# A nanobody against an XRE-family regulator from Sphingomonas endophytica

The target is a transcriptional regulator with an XRE-family helix-turn-helix domain from Sphingomonas endophytica, and the sequence used may be only one domain of it. The site combined a helical surface rich in charged residues with a neighboring loop. All structures and outcomes here are computed predictions, and none has been checked by experiment.

Target sequence: MKEQAEFADWADFPARLRLARRQLGLNQTDFAAIGSVSLNSQGKYEAGLTEPSASYFASLAAAGVDVHWLLTGQRSAGALDEDLSIVVDAIAPLSGDQRAAILAVIHAFAS

Starting nanobody (VHH): DVQLQASGGGSVQAGGSLRLSCVASQNVLRYGENGWYRQVPGSQRERVALIFLDETDYAGSVEGRFTISRDNAKNSIYLQMNNLKPEDSAVYYCRANSRNQYWGQGTQVTVSS

Computed backbone of the complex, before any changes:
């Protein structure tokens, strides 16, 4: 069965992988080492010529790379700074009505 | 609802320049991945440029000619397009990809030889 349509962001994976490497300040050799692959494999991933295995993504995740973002373009919740994480944790248990009230206040400040 | 409004398209002669703008109605550009994409009728939408955490990446066909930028104070991203070619003619779409995905409505760029 082919993958679901929600993986449509895969076309951007090579670009995201290059962005992730640049954000760490690494060349392809050093980034390939994080993923436990050869330089040649890393180069092909970044050019969009081949696709990495699940173990490659596991290795990147263990090193702190946001694999959720690599695959979907959307940041994982763990990428928020501490102040924003505290806000998310405070809001999470609230009802939908309570969250709507908070959003109204936030929108009033943003106006 | 979050809206992205793309503008700045138009007709220009080959070698010319255009600057596209995309304004978000809410703060959805600051913390996520943003980009510009383009589509010619009958073809798939293709990535032109991405920006994430102050790093940028470009399609090979536009690298060196196009520059993506973000102004968080104005809730906007931009695409500066220099040395335009007829093959750059397309509808250009902006995208904000934060916790949710948002697309602009598109702006037409037409480059005459």
């Amino acid at each position: 069965m082919k993958e679901q349509a929600e993986f449509a962001d895969w076309a951007d994976f090579p670009a995201r992988l290059r962005l992730a490497r640049r954000q760490l300040g690494l060349n392809q050799t050093d980034f390939a080492a994080i993923g436990s692959v050869s330089l040649n494999s890393q180069g092909k991933y970044e050019a969009g010529l081949t696709e990495p295995s699940a173990s490659y993504f596991a290795s990147l995740a263990a090193a702190g790379v946001d694999v959720h973002w690599l695959l979907t373009g959307q940041r994982s919740a763990g990428a928020l700074d501490e102040d924003l994480s505290i806000v998310v944790d405070a809001i999470a248990p609230l009802s939908g009505d309570q969250r709507a009230a908070i959003l109204a206040v936030i929108h009033a400040f943003a106006s | 609802d979050v809206q992205l409004q793309a503008s700045g398209g138009g007709s220009v002669q080959a070698g010319g320049s255009l600057r596209l703008s995309c304004v978000a109605s809410q703060n959805v550009l600051r913390y996520g991945e943003n980009g510009w994409y383009r589509q010619v009728p009958g073809s798939q939408r293709e990535r032109v440029a991405l920006i994430f955490l102050d790093e940028t990446d470009y399609a090979g066909s536009v690298e060196g000619r196009f520059t993506i930028s973000r102004d968080n104070a104005k809730n906007s991203i931009y695409l500066q397009m220099n040395n335009l070619k007829p093959e750059d003619s397309a509808v250009y779409y902006c995208r904000a990809n934060s916790r949710n995905q948002y697309w602009g409505q598109g702006t037409q760029v037409t480059v005459s030889s």

Numbering runs sequentially along each chain, with no antibody scheme. On the target, the site comprised helical residues from F7 to Q23, helical W69 and T72, and the loop G73 to R75. The binder began with R47 and R95 facing the target's acidic residues, E33 and D57 facing its arginines, and CDR3 along the loop. Each candidate was made from, and compared with, the best design so far, called the parent.

## The CDR2 edge and its neighbors

The first candidate changed the binder's F to W at position 52 and S to V at position 98. This change was predicted to hurt binding severely, and no reliable complex emerged. F52 had rested against the target's Q23, W69 and R75, with its backbone hydrogen-bonded to Q23, while S98 only grazed Q74 and R75. The larger indole may have crowded that space, or the branched valine may have strained CDR3.

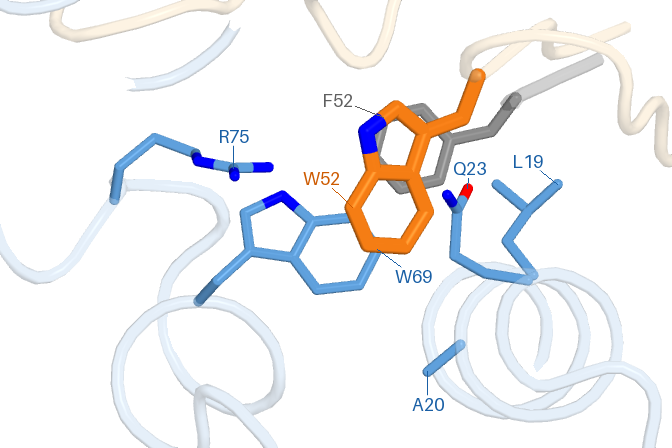
F to W at position 52 is shown near target Q23, W69 and R75, with the old side chain gray, the new one orange and target residues blue. The close-ups each come from a single predicted structure, whose polar contacts are dashed; the description keeps to bonds found in a majority of the models.

The next candidate carried F to R at position 52, L to F at 53, E to F at 55 and D to S at 57. This variant probably bound far worse, and the model could not place it with confidence. Binder D57 had formed salt bridges with target R18 and R22, which serine cannot supply, and E55 had lain against R22 and Q23. Removing acids and adding an arginine plausibly suited this positive surface poorly.

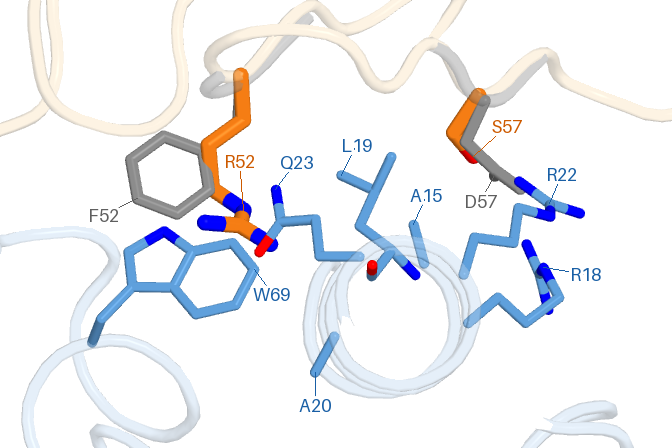
F to R at position 52 and D to S at 57 are laid onto the parent's pose, near target R18, R22, Q23 and W69.

Applying L to S at position 53 and S to T at 98 made predicted binding go down. Both binder positions touched the target only lightly before and after, but the pose shifted. Binder E33 lost its salt bridge with target R16 and leaned on W69, while binder R30 and Y31 reached target H107. The lost charge pair may explain the decline, though the contacts did not show why the binder moved.

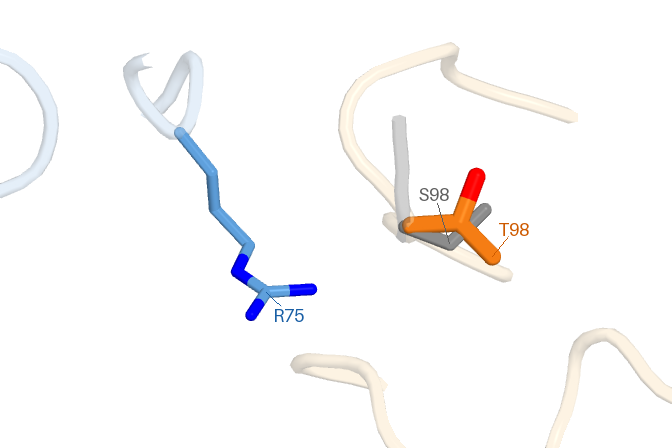
S to T at position 98 is shown near target R75, with the old binder laid onto the new pose.

With F to Y at position 52 and L to K at 53, predicted affinity held. Binder Y52 kept the backbone hydrogen bond to target Q23 and the contacts with W69 and R75, while K53 took over side-chain contact with Q23. The site seemed to accept a hydroxyl on the ring, but the parent was kept.

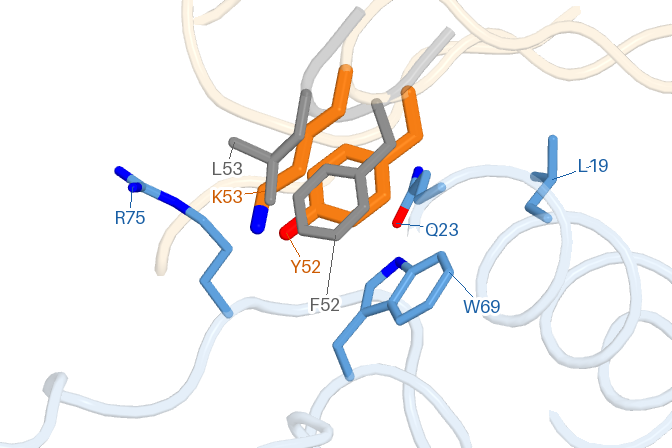
F to Y at position 52 and L to K at 53 are shown with target L19, Q23, W69 and R75.

When the binder took on F to Y at position 52, T to D at 56, R to Y at 95 and N to L at 100, its predicted engagement was badly impaired. No dependable pose remained. Tyrosine at 52 had just been tolerated, and binder T56 had bonded to target R22 through its backbone. The likelier cost was the loss of R95, whose salt bridges with target D9 and D12 a neutral ring cannot replace.

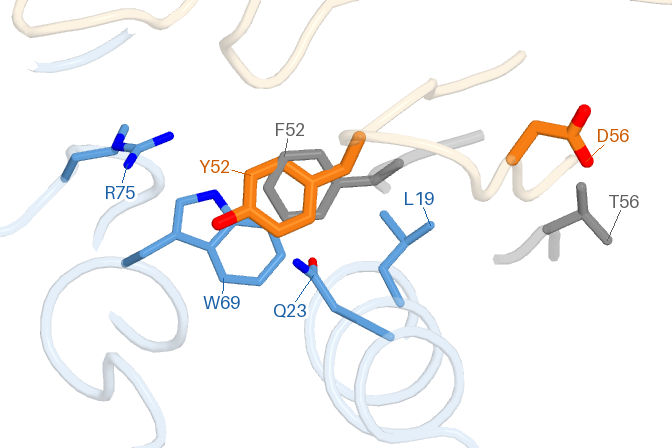
F to Y at position 52 and T to D at 56 are shown with target L19, Q23, W69 and R75.

## The arginine-rich surface and its rim

Once Y to M at position 31, E to S at 33, S to Y at 98 and R to M at 99 were introduced, the binder was predicted to bind far more loosely. Its placement became uncertain. Binder Y31 and R99 had bonded to the target loop through their backbones, whereas E33 had used its side chain for a salt bridge with R16 and a hydrogen bond to W69. Serine lacks that charge and reach, although the bulky tyrosine at 98 could also have interfered.

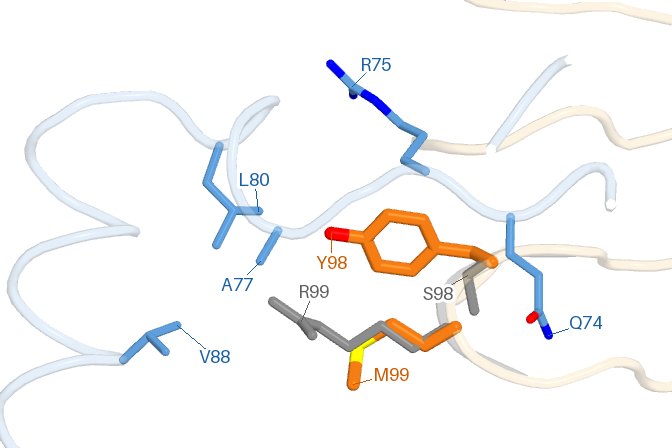
R to M at position 99 and S to Y at 98 are laid onto the parent's pose, near target Q74, R75 and L80.

The combination of E to D at position 33 and D to S at 57 was predicted to hurt binding greatly, leaving no credible pose. Aspartate kept the charge at binder position 33 but is a methylene shorter, so it may have failed to span target R16 and W69. Serine again removed the partner of target R18 and R22, and either edit might have been enough.

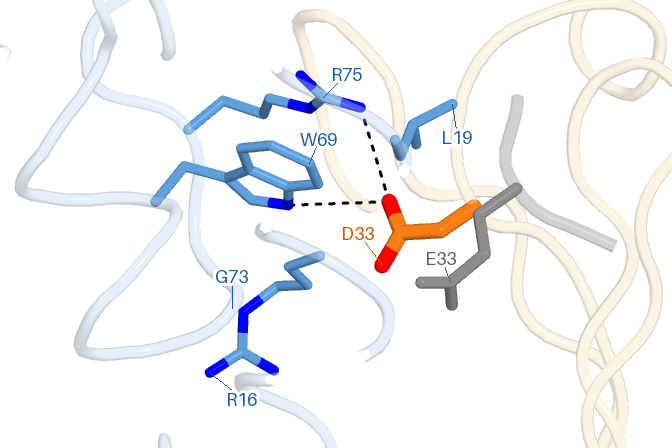
E to D at position 33 is shown with target R16, L19, W69, G73 and R75.

The variant with E to S at position 33 and E to F at 55 probably bound far worse, and the model settled on no binding mode. Binder D57 was intact this time, so it could not hold the complex alone. The edits removed the acid paired with target R16 and the one beside R22, consistent with this surface favoring negative partners.

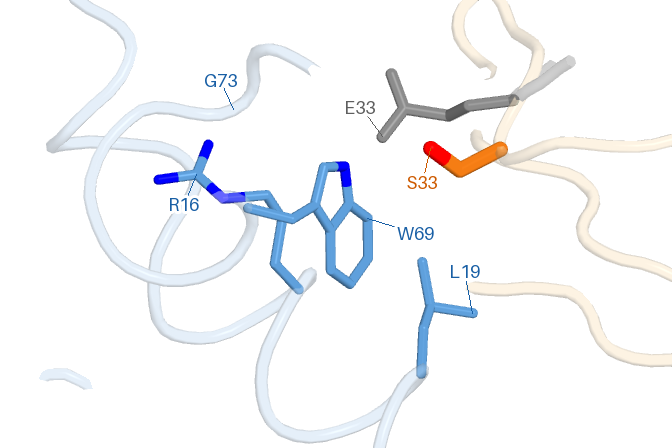
E to S at position 33 is shown among target R16, L19, W69 and G73.

When Y to I at position 31 and L to F at 53 were applied, predicted binding stayed flat. Binder position 31 lost its backbone hydrogen bond to target R75 and only brushed it, while F53 made fuller contact with Q23 and R75 than leucine had. These effects may have canceled, or both rim positions may have mattered little. The parent stayed.

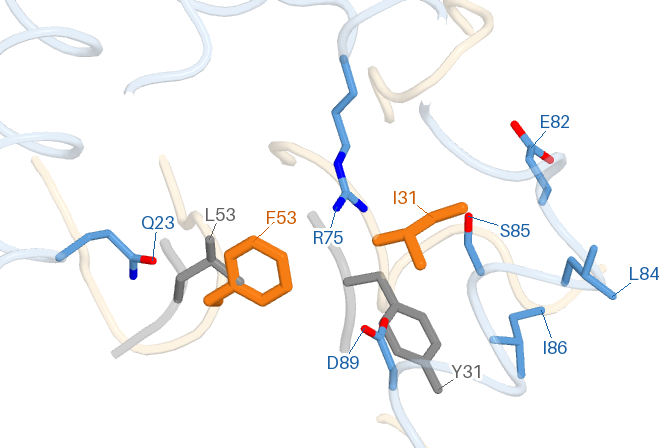
Y to I at position 31 and L to F at 53 are shown near target Q23, R75 and S85.

As a result of D to E at position 57 and S to A at 98, predicted affinity decreased. Binder E57 kept the salt bridges with target R18 and R22, and E55 gained one with R22, but binder R47 lost its hydrogen bond to the backbone of target A11. A98 touched the loop as lightly as serine had. The longer acid may have nudged the binder out of register despite having the same charge.

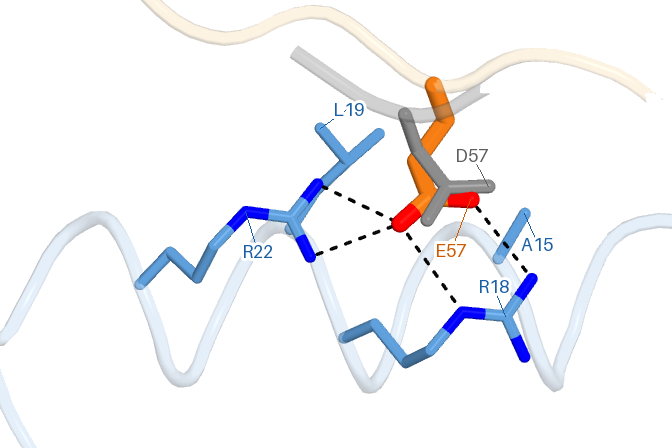
D to E at position 57 is shown with target A15, R18, L19 and R22.

## CDR1 and the surrounding loops

When the binder took on Y to T at position 31 and S to A at 98, its predicted engagement was enhanced. Binder T31 kept the backbone hydrogen bond to target R75, A98 skimmed Q74, and the unedited Q101 gained a hydrogen bond to target D9. Smaller side chains may have let the loops settle, though neither edit was tested alone. The result also made alanine a less likely cause of the previous decline. Both edits were carried into the new parent.

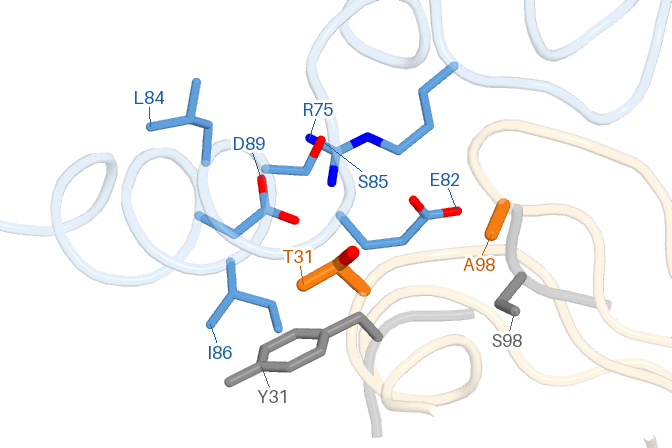
Y to T at position 31 and S to A at 98 are shown near target R75, E82 and S85.

Once R to W at position 30, T to R at 31, F to K at 52 and R to M at 99 were made, the binder was expected to bind far more loosely. The model found no convincing complex. Binder R30 had made no lasting contact, but positions 31 and 52 both lay against target R75. Positive charges there may have been repelled, and lysine also gave up the ring that had met W69.

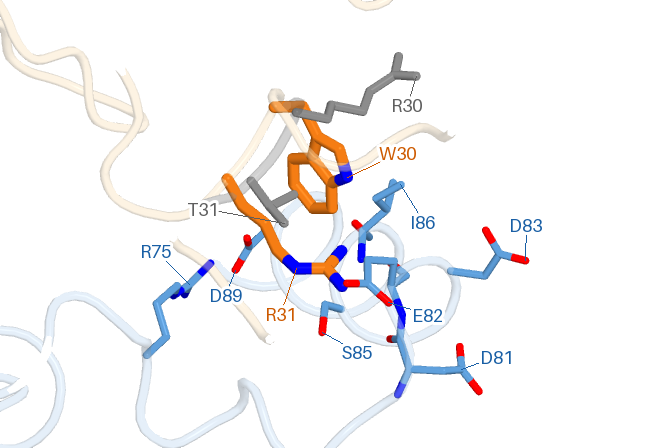
T to R at position 31 and R to W at 30 are laid onto the parent's pose, near target R75, D81 and E82.

Changing D to Y at position 57, Y to L at 58, N to D at 97 and Y to M at 102 was predicted to hurt binding severely. No trustworthy pose was obtained. Binder Y58 and Y102 had contributed little or no direct contact, while N97 had sat against target G73. Replacing the compact acid beside R18 and R22 with a large neutral ring was the most evident liability, though not an isolated one.

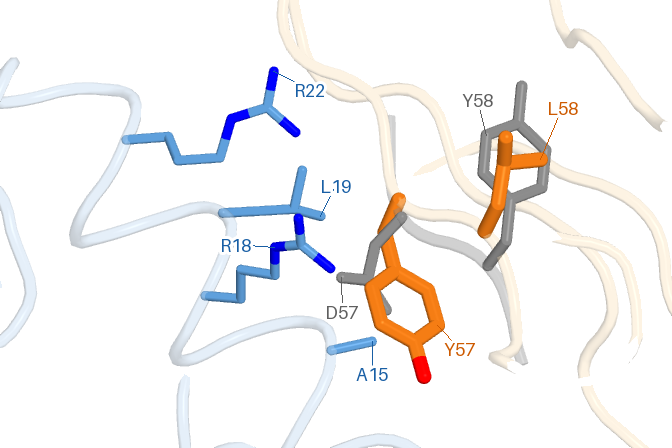
D to Y at position 57 and Y to L at 58 are shown with target A15, R18, L19 and R22.

The variant with F to Y at position 52 and N to P at 100 probably bound about equally, and it was not kept. Binder Y52 retained target Q23 and W69 but no longer rested on R75, and P100 stayed peripheral. Binder T31, N97 and R99 rearranged their hydrogen bonds with the target loop, and Q101 lost its bond to D9. The loop appeared to accept more than one bonding pattern.

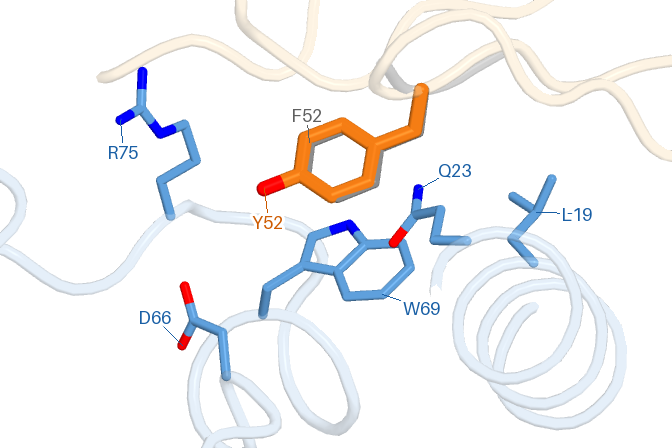
F to Y at position 52 is shown with target L19, Q23, D66, W69 and R75.

Applying L to F at position 29 and G to H at 32 made predicted binding go up, and this candidate became the parent. Binder position 29 had no persistent target contact in either form, and H32 added only a glancing touch on target R75. The contacts did not explain the gain. Replacing a flexible glycine, or filling space within CDR1, may have steadied the loop.

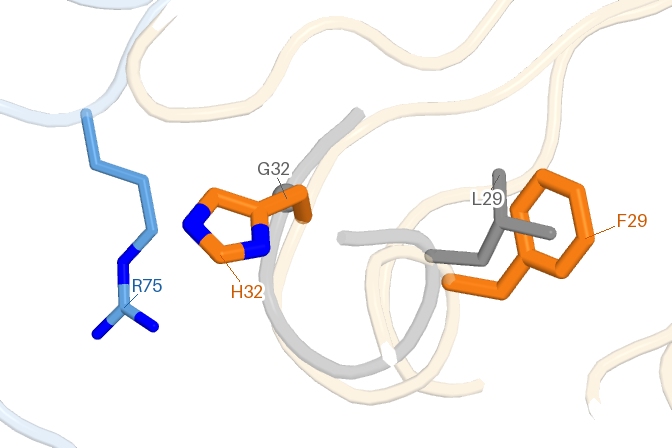
G to H at position 32 and L to F at 29 are shown with target R75.

## The charged center and the CDR3 flank

With E to L at position 33 and D to N at 57, predicted affinity decreased sharply and the binder had no well-defined pose. These edits roughly preserved side-chain size while removing the charges that had paired with target R16, R18 and R22. Leucine also could not hydrogen-bond to W69. Shape alone therefore seemed insufficient at one or both positions.

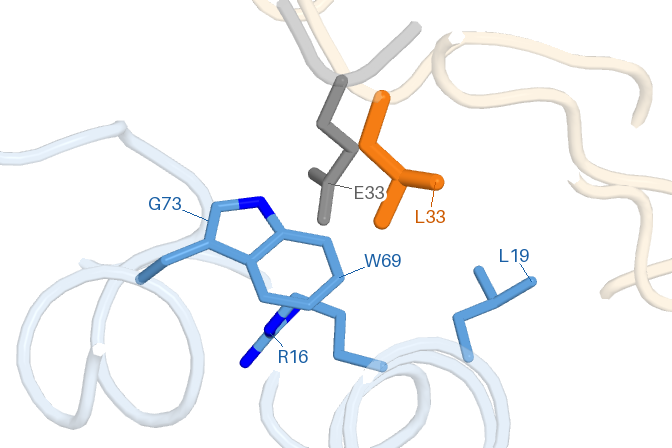
E to L at position 33 is shown with target R16, L19, W69 and G73.

The binder next took on T to Y at position 31, F to Y at 52, L to K at 53 and Q to K at 101, and its engagement was predicted to be enhanced. Binder K101 replaced a hydrogen bond to target D9 with a salt bridge, lay against Q74 and bonded to the backbone of T72. Y52 kept Q23 and W69, and K53 met Q23. The restored Y31 lacked threonine's backbone bond to R75, but H32 now rested against that arginine.

The edits at 52 and 53 had been neutral together on an earlier parent, so the long, positive lysine at 101 was the most plausible contributor, although it was never isolated. All four edits were carried forward.

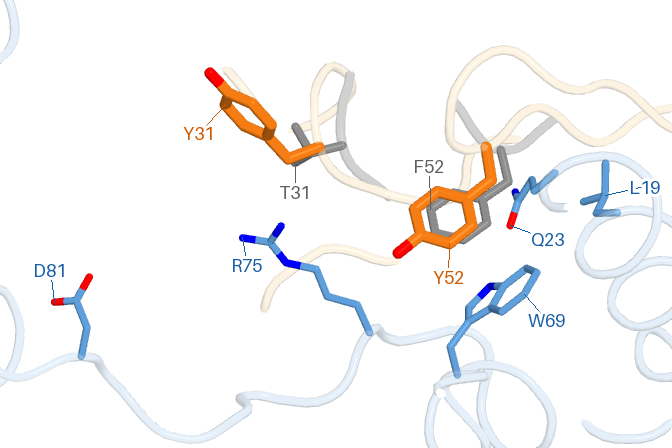
F to Y at position 52 and T to Y at 31 are shown near target Q23, W69, R75 and D81.

Once R to Y at position 99 and N to D at 100 were introduced, the binder was predicted to bind as before. Position 99 lost its backbone hydrogen bond to target Q74, and both new residues only grazed that glutamine. Elsewhere, binder Y31 reached target D81, and binder Y37 and W103 met target F7, perhaps offsetting the loss. The parent was retained.

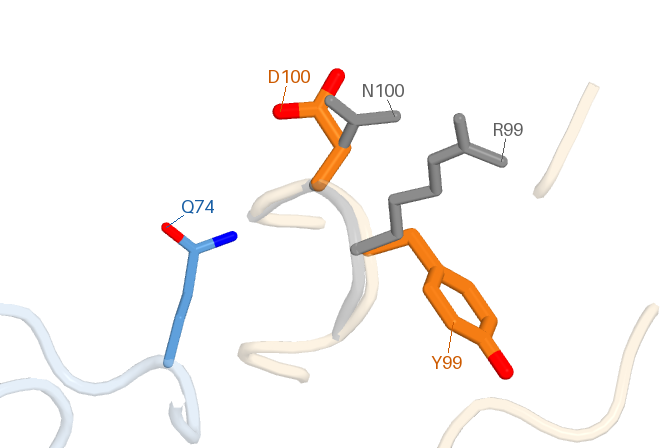
R to Y at position 99 and N to D at 100 are shown near target Q74, with the old binder laid onto the new pose.

A change of H to V at position 32, D to Q at 57, R to W at 95 and A to S at 98 was predicted to hurt binding greatly. The model could no longer position the binder reliably. Binder H32 had rested on target R75, and the backbone of A98 had bonded to Q74. The larger loss was probably electrostatic, since neutral residues at 57 and 95 could not form the salt bridges with target R18, R22, D9 and D12.

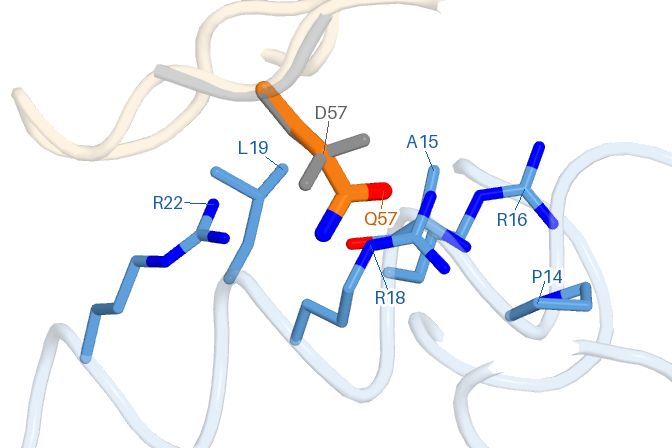
D to Q at position 57 is laid onto the parent's pose, near target A15, R18, L19 and R22.

## The whole interface

The best design overall was the candidate that introduced K101. It had a confidently modelled interface and was predicted to bind far better than the start. Its net edits were L to F at position 29, G to H at 32, F to Y at 52, L to K at 53, S to A at 98 and Q to K at 101, with position 31 back at tyrosine.

Final nanobody: DVQLQASGGGSVQAGGSLRLSCVASQNVFRYHENGWYRQVPGSQRERVALIYKDETDYAGSVEGRFTISRDNAKNSIYLQMNNLKPEDSAVYYCRANARNKYWGQGTQVTVSS

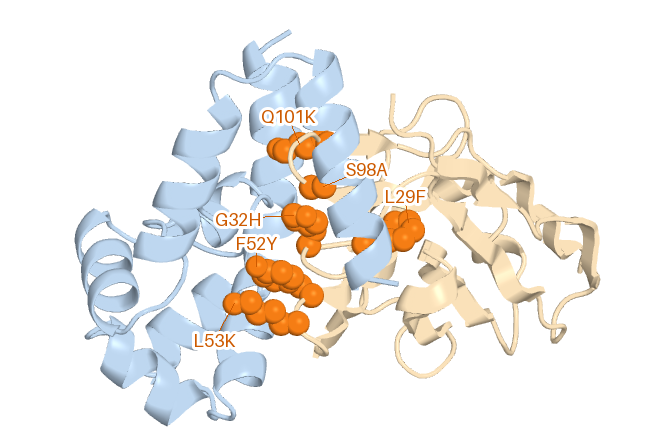
The final complex is shown with the target pale blue, the binder pale orange and the side chains that differ from the start as orange spheres.

The predictions favored a binder that matched both charges on the target's helical surface. On the positive side, that meant glutamate at binder position 33 for target R16 and W69, and the short aspartate at 57 for R18 and R22. On the negative side, it meant arginine at 95 for D9 and D12, with lysine at 101 as a promising further partner for D9. Binder Y37 and R47 against target D12, and L50 against L19, were never edited, so their importance rested on contacts alone.

Around that center, the predictions favored phenylalanine or tyrosine at binder position 52 against target W69, the pairing of F29 with H32, and a small residue at 98. Positions 31, 53, 99 and 100 accepted several side chains in some combinations and seemed to leave the most room for variation.

The edits to avoid, on these predictions, were those that neutralized or resized the acids at 33 and 57, removed the arginine at 95, put tryptophan or a positive charge at 52, or placed a branched or bulky residue at 98. Every candidate containing one of these fared worse, but each also carried other edits, so the overall pattern is firmer than the verdict on any single residue.